Target, acyl carrier protein from Agathobacter: MSTREQLMEILEELRPDIDFENEQALIDDHIMESFDVVALVSSLADEFDITVRPKDLLPKNFNNVDAMVELIERLMEE

Starting nanobody, numbered sequentially along its chain: QVQLQESGGGLVQAGGSLRLSCAASERGYRILILGWFRQAPGREREFLAQIKVSDGSTYYAESVKDRTTISRDNAKNTVYLEMNNLNADDTGIYFCAAIATTESGDDPPKIYWGQGTQVTVSS

Predicted structure:
Amino acid sequence: MSTREQLMEILEELRPDIDFENEQALIDDHIMESFDVVALVSSLADEFDITVRPKDLLPKNFNNVDAMVELIERLMEE
Amino acid sequence: QVQLQESGGGLVQAGGSLRLSCAASERGYRILILGWFRQAPGREREFLAQIKVSDGSTYYAESVKDRTTISRDNAKNTVYLEMNNLNADDTGIYFCAAIATTESGDDPPKIYWGQGTQVTVSS
């Protein structure tokens, strides 16, 4: 499965009520809140064997699926 | 390690109120947000309310905001949940939760859960 496909499975389990494919401001519009982000980060760490550090917890990295994929792929190379 | 201990659960009459408390132990950690969730049998854990430690700002799930209050005693590091006008749908296990980071700040924040306290609403 691609990074995006794996990420979408995690997001659908976390918040099945959110249309992640079409949202561009998940953080900025308060569609995802603090508990959602921290749960997501924990799942990403487990699934992709990455460490998401405080410096990475920026709205621009989580506002949409494309940004999350870029973050995950960058952290996998580190 | 963050440890959370809920209390105040039990049997409550329909139309009554629940008042839960959660004592937080945070040796070596900094709690950023405290919150409450609940889980009815056979259902997913449901967010109820949260309070930010830094400024006391609160946020409530739409379904319960009109009858629910979250508050915090800064001196005791204790968070409270009050919910009024209970009905049978409010039956479930109520969990205290915390978002916390290490004092160093190098590790990502994590969610910590209490063991839960049962609330049962009878007619």

All structures and binding outcomes here are computed predictions, with no affinity measurements behind them.

## Design 1

What does Q50M+A97W+P109V do to the starting nanobody? Its Gln50, in CDR2, grazes target Ser34 and Phe35. In CDR3, Ala97 rests against Phe35, and Pro109 against Val38 and Leu57.

Result: Predicted binding is much weaker, and no reliable complex emerges. Tryptophan may be too large for alanine's place beside Phe35, though any of the three mutations could be responsible. The starting sequence remains the working design.

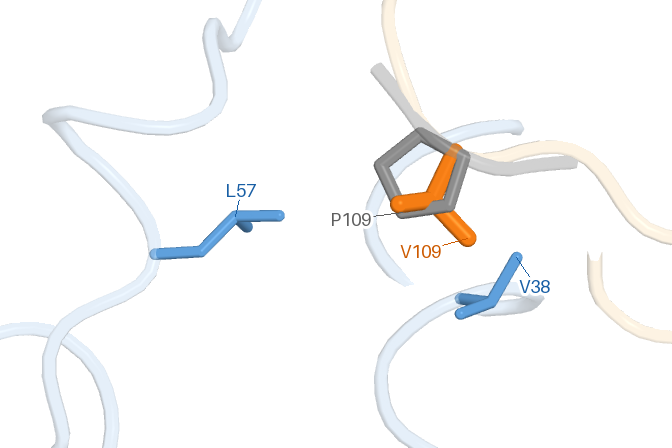
P109V overlaid on the earlier pose by Val38 and Leu57, with the old side chain gray, the new one orange and target residues blue. These views use one predicted model apiece and draw its polar contacts as dashes; only those that persist from model to model count as bonds in the text.

## Design 2

How does G105N+D106W+I111Y fare? In CDR3, Gly105 brushes target Pro54, Asp106 brushes Arg53 and Pro54, and Ile111 sits against Phe35, Val38 and Ala39.

Result: It ranks far lower, with no dependable placement on the target. Isoleucine suits that nonpolar patch, and tyrosine's larger ring and hydroxyl may fit it poorly, but the other mutations cloud the comparison.

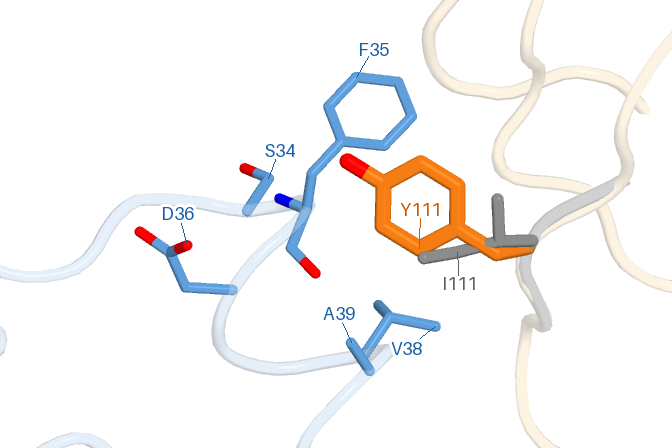
I111Y overlaid on the earlier pose near target Phe35, Val38 and Ala39.

## Design 3

What follows from D106N+P108I? Both CDR3 residues make only light contact, Asp106 with target Arg53 and Pro54, and Pro108 with Thr51, Val52 and Pro54.

Result: Predicted binding is essentially unchanged, and the pair is not kept. Ile108 lies against Val52, Arg53 and Pro54, while the uncharged Asn106 only grazes Pro54. The added packing may offset a lost attraction to Arg53, or neither change may matter much.

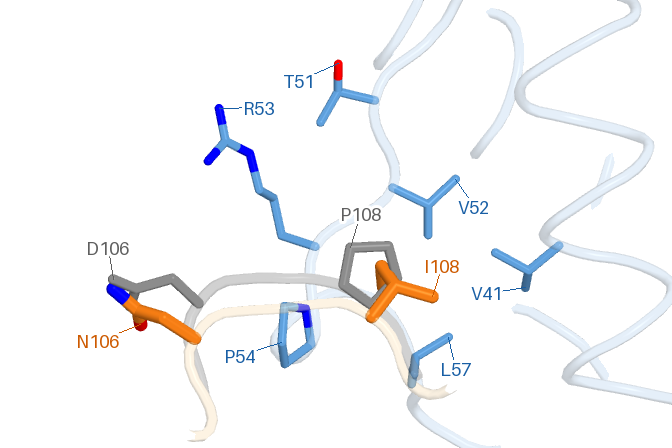
P108I and D106N near target Val52, Arg53 and Pro54.

## Design 4

What about I99N+D106W? In CDR3, Ile99 nestles against target Ser34, Phe35 and Val38, and Asp106 skims Arg53 and Pro54.

Result: This is a much poorer predicted binder, with an uncertain pose. Asparagine puts a polar amide where hydrocarbon meets Phe35 and Val38, which is probably costly. However, D106W also appears in design 2 and could contribute to both losses.

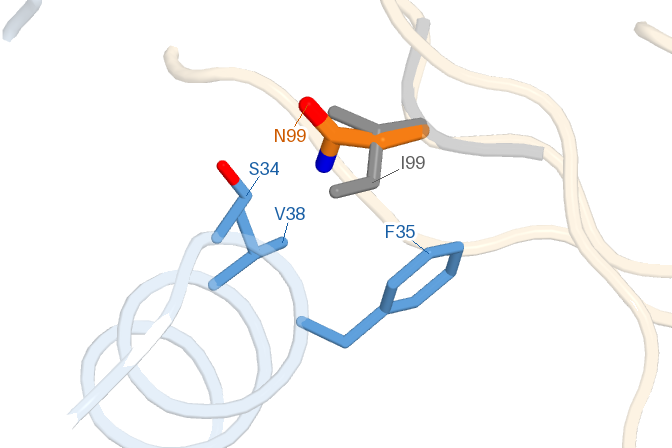
I99N overlaid on the earlier pose beside target Ser34, Phe35 and Val38.

## Design 5

How does the target take to G35W+I99Y+P109I? The binder's Gly35, in CDR1, just reaches target Phe35. Ile99 contacts Ser34, Phe35 and Val38, and Pro109 contacts Val38 and Leu57.

Result: The modelled interaction gets far weaker, and no arrangement of the two proteins is convincing. Two large rings arrive near Phe35 together, so crowding is plausible, as is a cost from losing proline's rigidity.

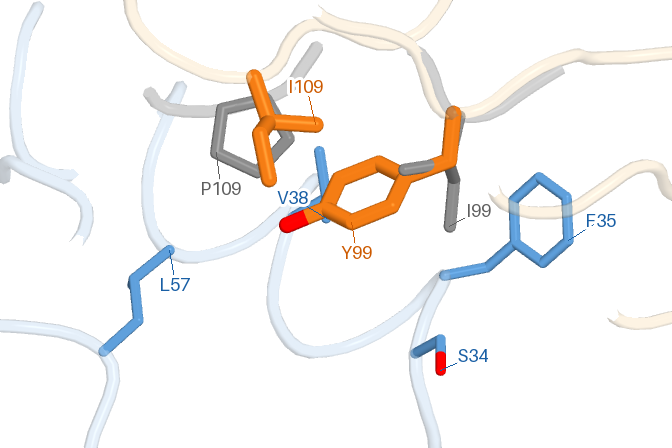
I99Y and P109I overlaid on the earlier pose near target Phe35, Val38 and Leu57.

## Design 6

What is the effect of I99V+D107P? The binder's Ile99 lies on target Ser34, Phe35 and Val38, while Asp107 in CDR3 glances off Pro54.

Result: The pair is expected to hurt badly, leaving the binding geometry unresolved. Valine is only one carbon smaller than isoleucine but could leave a gap. Alternatively, a third consecutive proline, ahead of Pro108 and Pro109, may distort the loop.

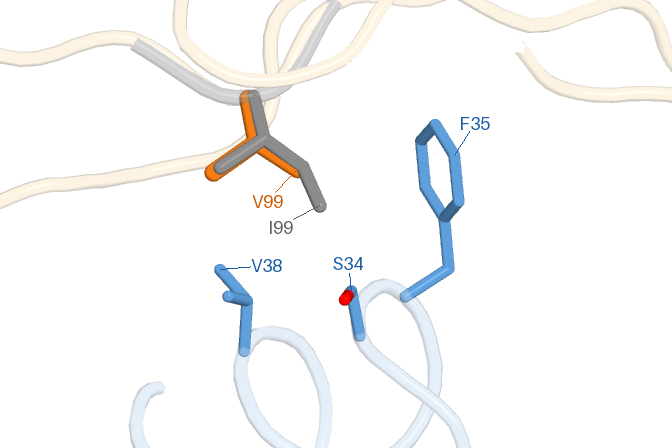
I99V overlaid on the earlier pose by target Ser34, Phe35 and Val38.

## Design 7

Where does Q50R+I99L rank? The binder's Gln50 lightly meets target Ser34 and Phe35, and Ile99 presses on both, as well as Val38.

Result: It ranks far lower and yields no trustworthy complex. Leucine matches isoleucine in size but branches differently, so shape may matter here. Arginine's long, charged side chain could equally be at fault so near Phe35.

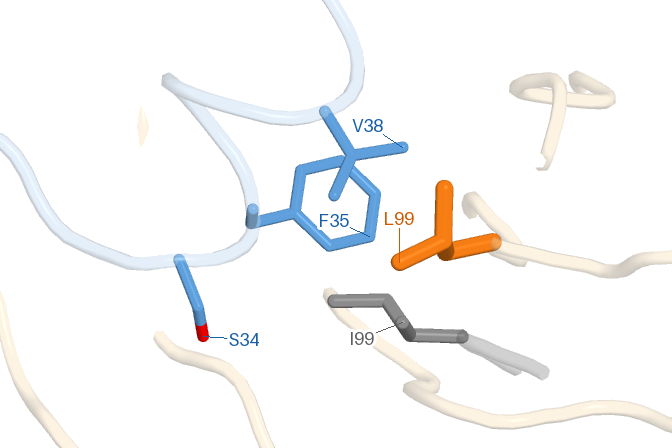
I99L beside target Ser34, Phe35 and Val38.

## Design 8

What happens with G35T+P109T? The binder's Gly35 is at the edge of target Phe35, and Pro109 leans on Val38 and Leu57.

Result: Predicted binding is much weaker, without a settled pose. There may be little room for a side chain at binder position 35, and threonine at 109 trades a rigid, nonpolar ring for a more flexible, polar residue.

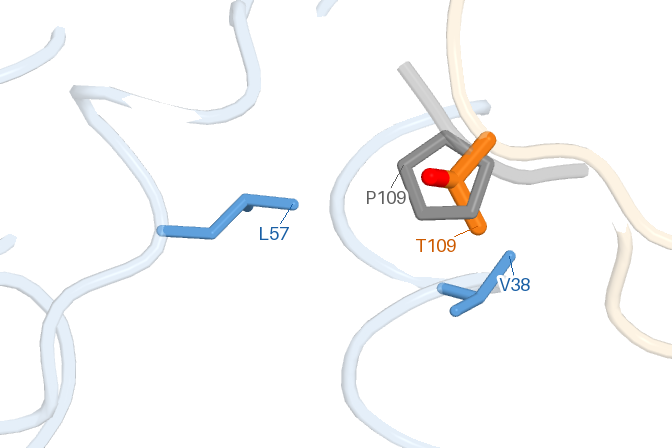
P109T overlaid on the earlier pose near target Val38 and Leu57.

## Design 9

What does G105L+D106E bring? The binder's Gly105 has slight contact with target Pro54, and Asp106 with Arg53 and Pro54.

Result: This is a better predicted binder and becomes the working design. Glu106 forms a backbone-mediated hydrogen bond with Arg53, Leu105 still only grazes Pro54, and the unchanged Thr101 now settles against Pro54. The loop seems to seat better, though neither mutation can be credited alone.

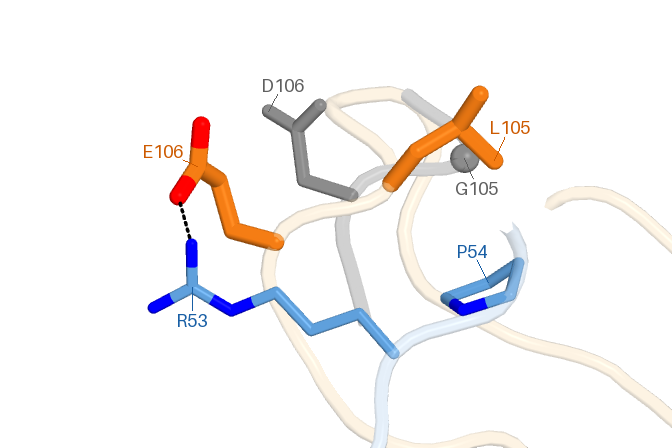
D106E and G105L beside target Arg53 and Pro54.

## Design 10

How does Y59M+P109S compare? In the working design, Tyr59 of CDR2 lies against target His30 and Glu33 and hydrogen-bonds to Glu33. Pro109 contacts Val38, Pro54 and Leu57.

Result: The modelled interaction gets weaker, so both mutations are dropped. Met59 keeps the packing but loses the hydrogen bond, and Ser109 only brushes Val38. Binder Thr101 also loses its packing with Pro54, and Pro108 with Thr51 and Val52, suggesting that Pro109 helps hold the loop in place.

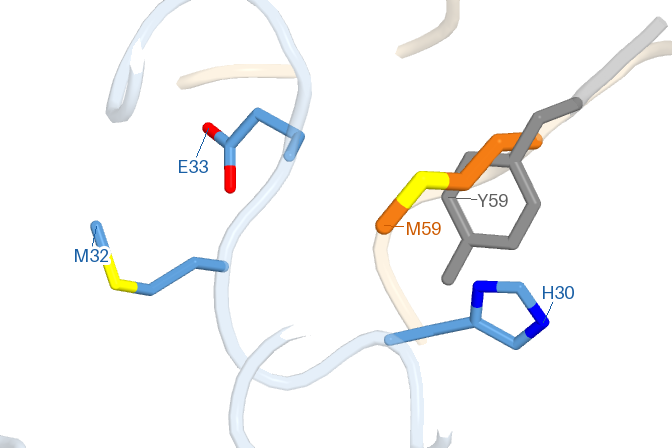
Y59M near target His30, Met32 and Glu33.

## Design 11

What comes of I99L+T101V? In CDR3, Ile99 sits against target Ser34, Phe35 and Val38, and Thr101 against Pro54.

Result: The design ranks far lower and cannot be placed with confidence. Leu99 now features in two large losses with different partners, which points toward a need for isoleucine's shape. Removing the Thr101 hydroxyl may also matter.

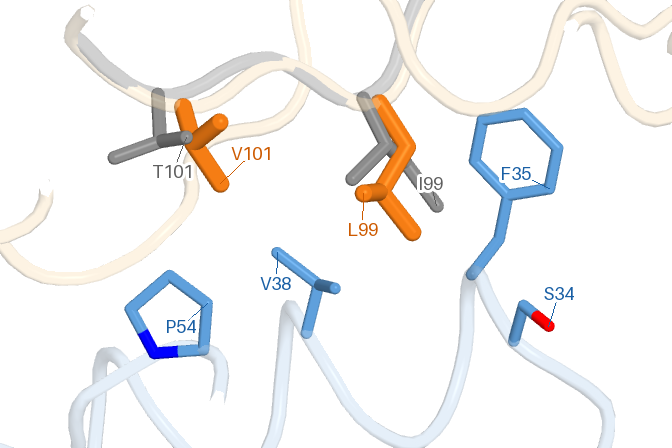
I99L and T101V with target Phe35, Val38 and Pro54.

## Design 12

What does I99F+E106N+I111Y do? The binder's Ile99 and Ile111 share target Phe35 and Val38, also reaching Ser34 and Ala39 respectively. Glu106 has its backbone-mediated hydrogen bond with Arg53.

Result: These mutations are expected to hurt greatly, and no firm pose is found. Asn106 is tolerated in design 3, so the likelier trouble is two aromatic rings crowding the same short stretch of helix.

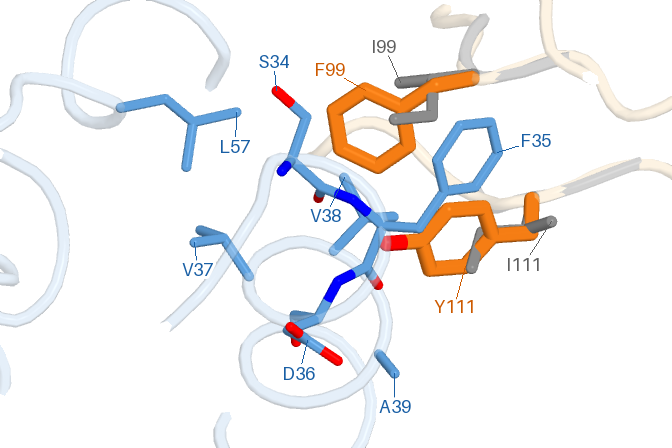
I111Y and I99F overlaid on the earlier pose around target Phe35, Val38 and Ala39.

## Design 13

What about Y59N+I99Y? The binder's Tyr59 contacts target His30 and hydrogen-bonds to Glu33, while Ile99 meets Ser34, Phe35 and Val38.

Result: It is a far poorer predicted binder whose placement is unclear. Asparagine may be too short to replace tyrosine's contacts, and a ring at 99 again accompanies a large loss.

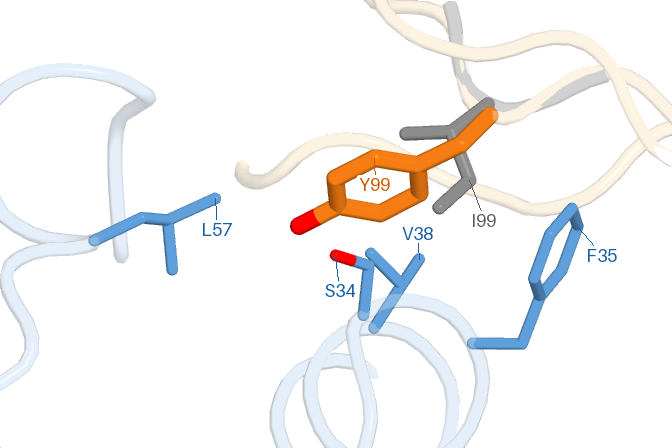
I99Y overlaid on the earlier pose near target Ser34, Phe35 and Val38.

## Design 14

How does I33L+E106G+D107I perform? The binder's Ile33, in CDR1, rests on target Phe35. Glu106 hydrogen-bonds with Arg53, and Asp107 skims Pro54.

Result: Predicted binding is far weaker, with no reliable structure of the complex. Leucine may fit Phe35 less well, or glycine may loosen CDR3, which also loses two negative charges near Arg53.

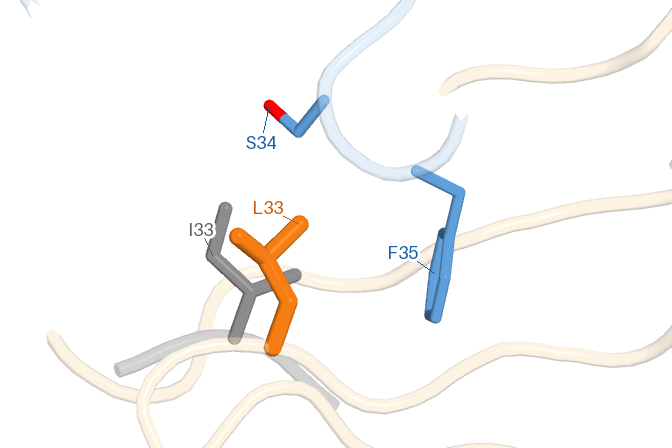
I33L beside target Ser34 and Phe35.

## Design 15

What is the outcome of G35H+P109A? The binder's Gly35 just meets target Phe35, and Pro109 lies among Val38, Pro54 and Leu57.

Result: The modelled interaction gets much weaker and the pose becomes doubtful. Histidine may crowd Phe35, while alanine offers less surface and stiffness than proline. Every replacement of Gly35 so far comes with one of Pro109, so their effects cannot be separated.

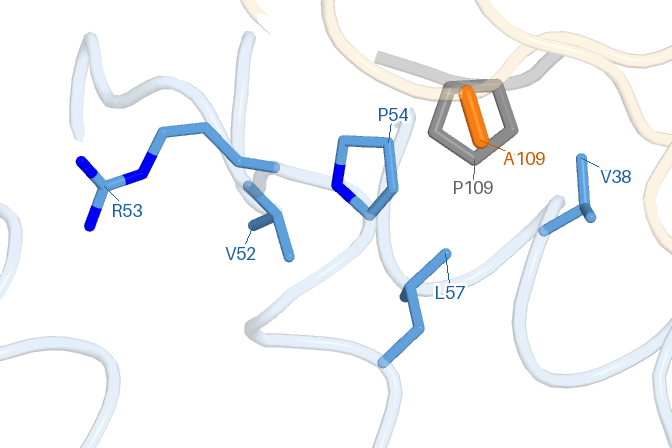
P109A near target Val38, Pro54 and Leu57.

## Design 16

What changes with Y29L+D107T+P108T? The binder's Tyr29, in CDR1, has no consistent target contact. Asp107 grazes target Pro54, and Pro108 sits against Thr51 and Val52.

Result: It ranks far higher and is the new working design. Thr108 fits against Val41, Ala45 and Val52 and hydrogen-bonds to the Val52 backbone. Thr107 skims the target from Thr51 to Pro54, and Leu29 makes no steady contact. Binder Leu105 now lies against Pro54, and Pro109 gains a backbone hydrogen bond with Ser42. Threonine's methyl and hydroxyl plausibly suit a nonpolar site edged by exposed backbone, although Thr108 is not tested alone.

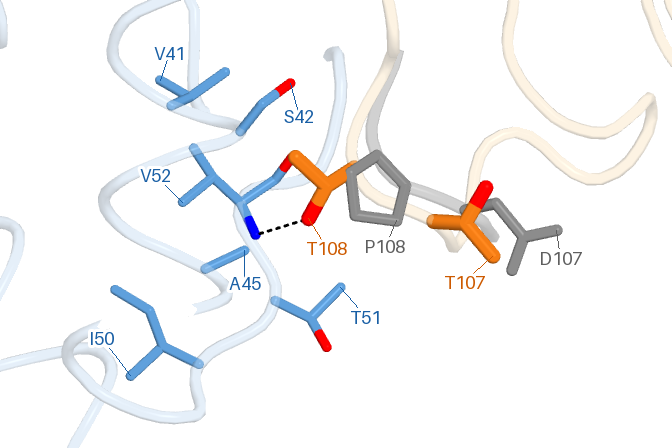
P108T and D107T near target Val41, Ser42, Ala45 and Val52.

## Design 17

What does R30V+S54A do? Neither the binder's Arg30, in CDR1, nor its Ser54, in CDR2, touches the target consistently.

Result: The pair is expected to help, and it joins the working design. Neither new residue makes a steady contact either, so the contacts do not explain the gain.

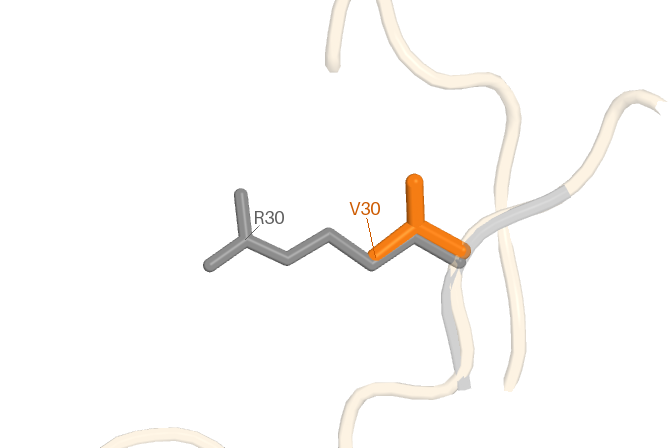
R30V, with no target residue close enough to draw.

## Design 18

How does E106Y+T107G fare? The binder's Glu106 now forms a salt bridge with target Arg53, and Thr107 lightly touches Thr51 through Pro54.

Result: Predicted binding is much weaker. Tyr106 lies against Arg53 but cannot pair with its charge. Gly107 keeps the light contacts, while binder Leu105 loses its packing with Pro54. The missing salt bridge and a more flexible loop are both plausible causes.

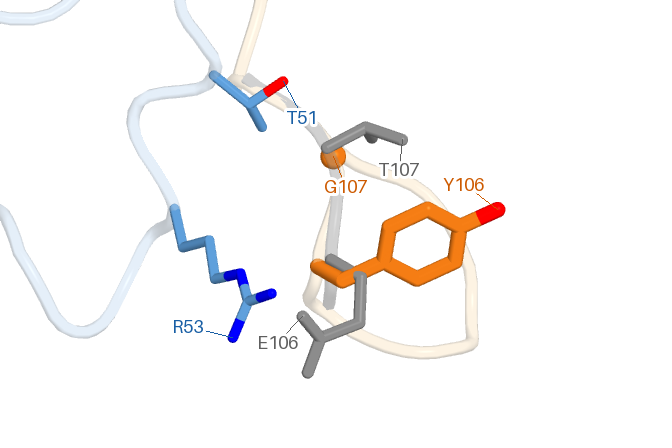
T107G and E106Y near target Thr51 and Arg53.

## Design 19

What follows from A98Y+T108I? In CDR3, Ala98 brushes target Phe35, while Thr108 contacts Val41, Ala45 and Val52 and hydrogen-bonds to the Val52 backbone.

Result: This is a much poorer predicted binder. Tyr98 still only brushes Phe35. Ile108 lies against Val52, Arg53, Pro54 and Leu57, giving up Val41, Ala45 and the hydrogen bond. Binder Phe47 and Tyr59 lose their packing with Phe35 and His30, and Gln50 its hydrogen bond to Ser34, suggesting a wider shift. Isoleucine roughly matches proline in design 3, so it may simply lack threonine's advantages, though Tyr98 could also contribute.

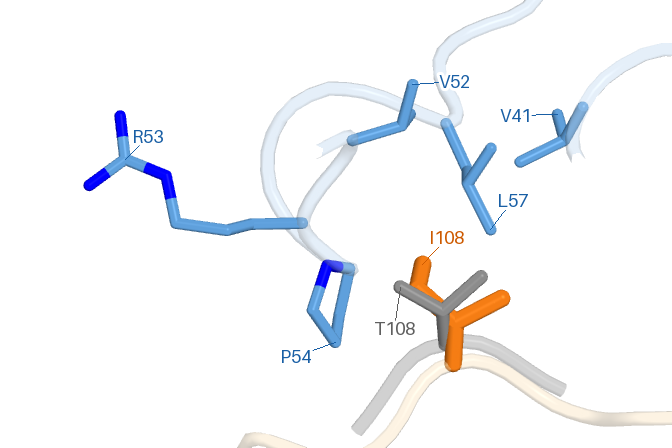
T108I, with the old binder overlaid on the new pose, near target Val41, Val52 and Leu57.

## The overall result

Design 17 is the best predicted binder, ranking far above the start with a confidently modelled interface. It carries Y29L+R30V+S54A+G105L+D106E+D107T+P108T.

Its sequence: QVQLQESGGGLVQAGGSLRLSCAASERGLVILILGWFRQAPGREREFLAQIKVADGSTYYAESVKDRTTISRDNAKNTVYLEMNNLNADDTGIYFCAAIATTESLETTPKIYWGQGTQVTVSS

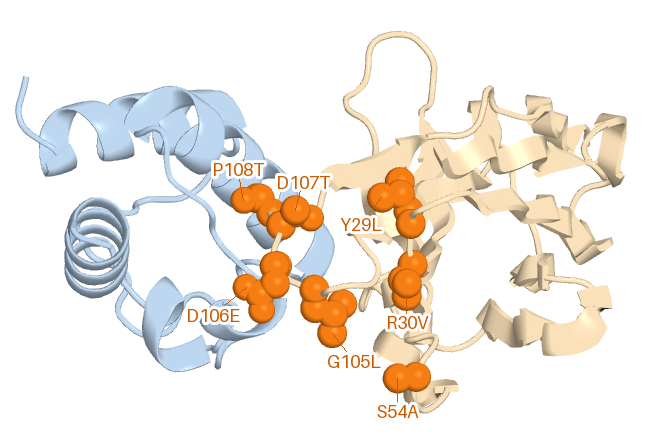
The final complex, with the target pale blue, the binder pale orange and side chains that differ from the start as orange spheres.

## What does this target want?

The predictions favor a close, nonpolar fit around target Phe35, supplied by binder Ile33, Phe37, Phe47, Ala97, Ile99 and Ile111, with the last two also covering Val38. Every design that replaces Ile99 ranks far lower, even with valine or leucine, as does every design that adds bulk at Gly35, Ala97 or Ile111. Pro109 also appears worth keeping, against Val38, Pro54 and Leu57.

Around that core, the favored side chains offer specific polar contacts: Gln50 to target Ser34, Tyr59 to Glu33, the acidic Glu106 to Arg53, and the small Thr108 to the Val52 backbone. Thr101 and Leu105 add packing against Pro54.

Because mutations are always tested in groups, these preferences are inferences. They argue against crowding Phe35 with new rings, loosening CDR3, or trading hydrogen bonds and the salt bridge for hydrophobic bulk.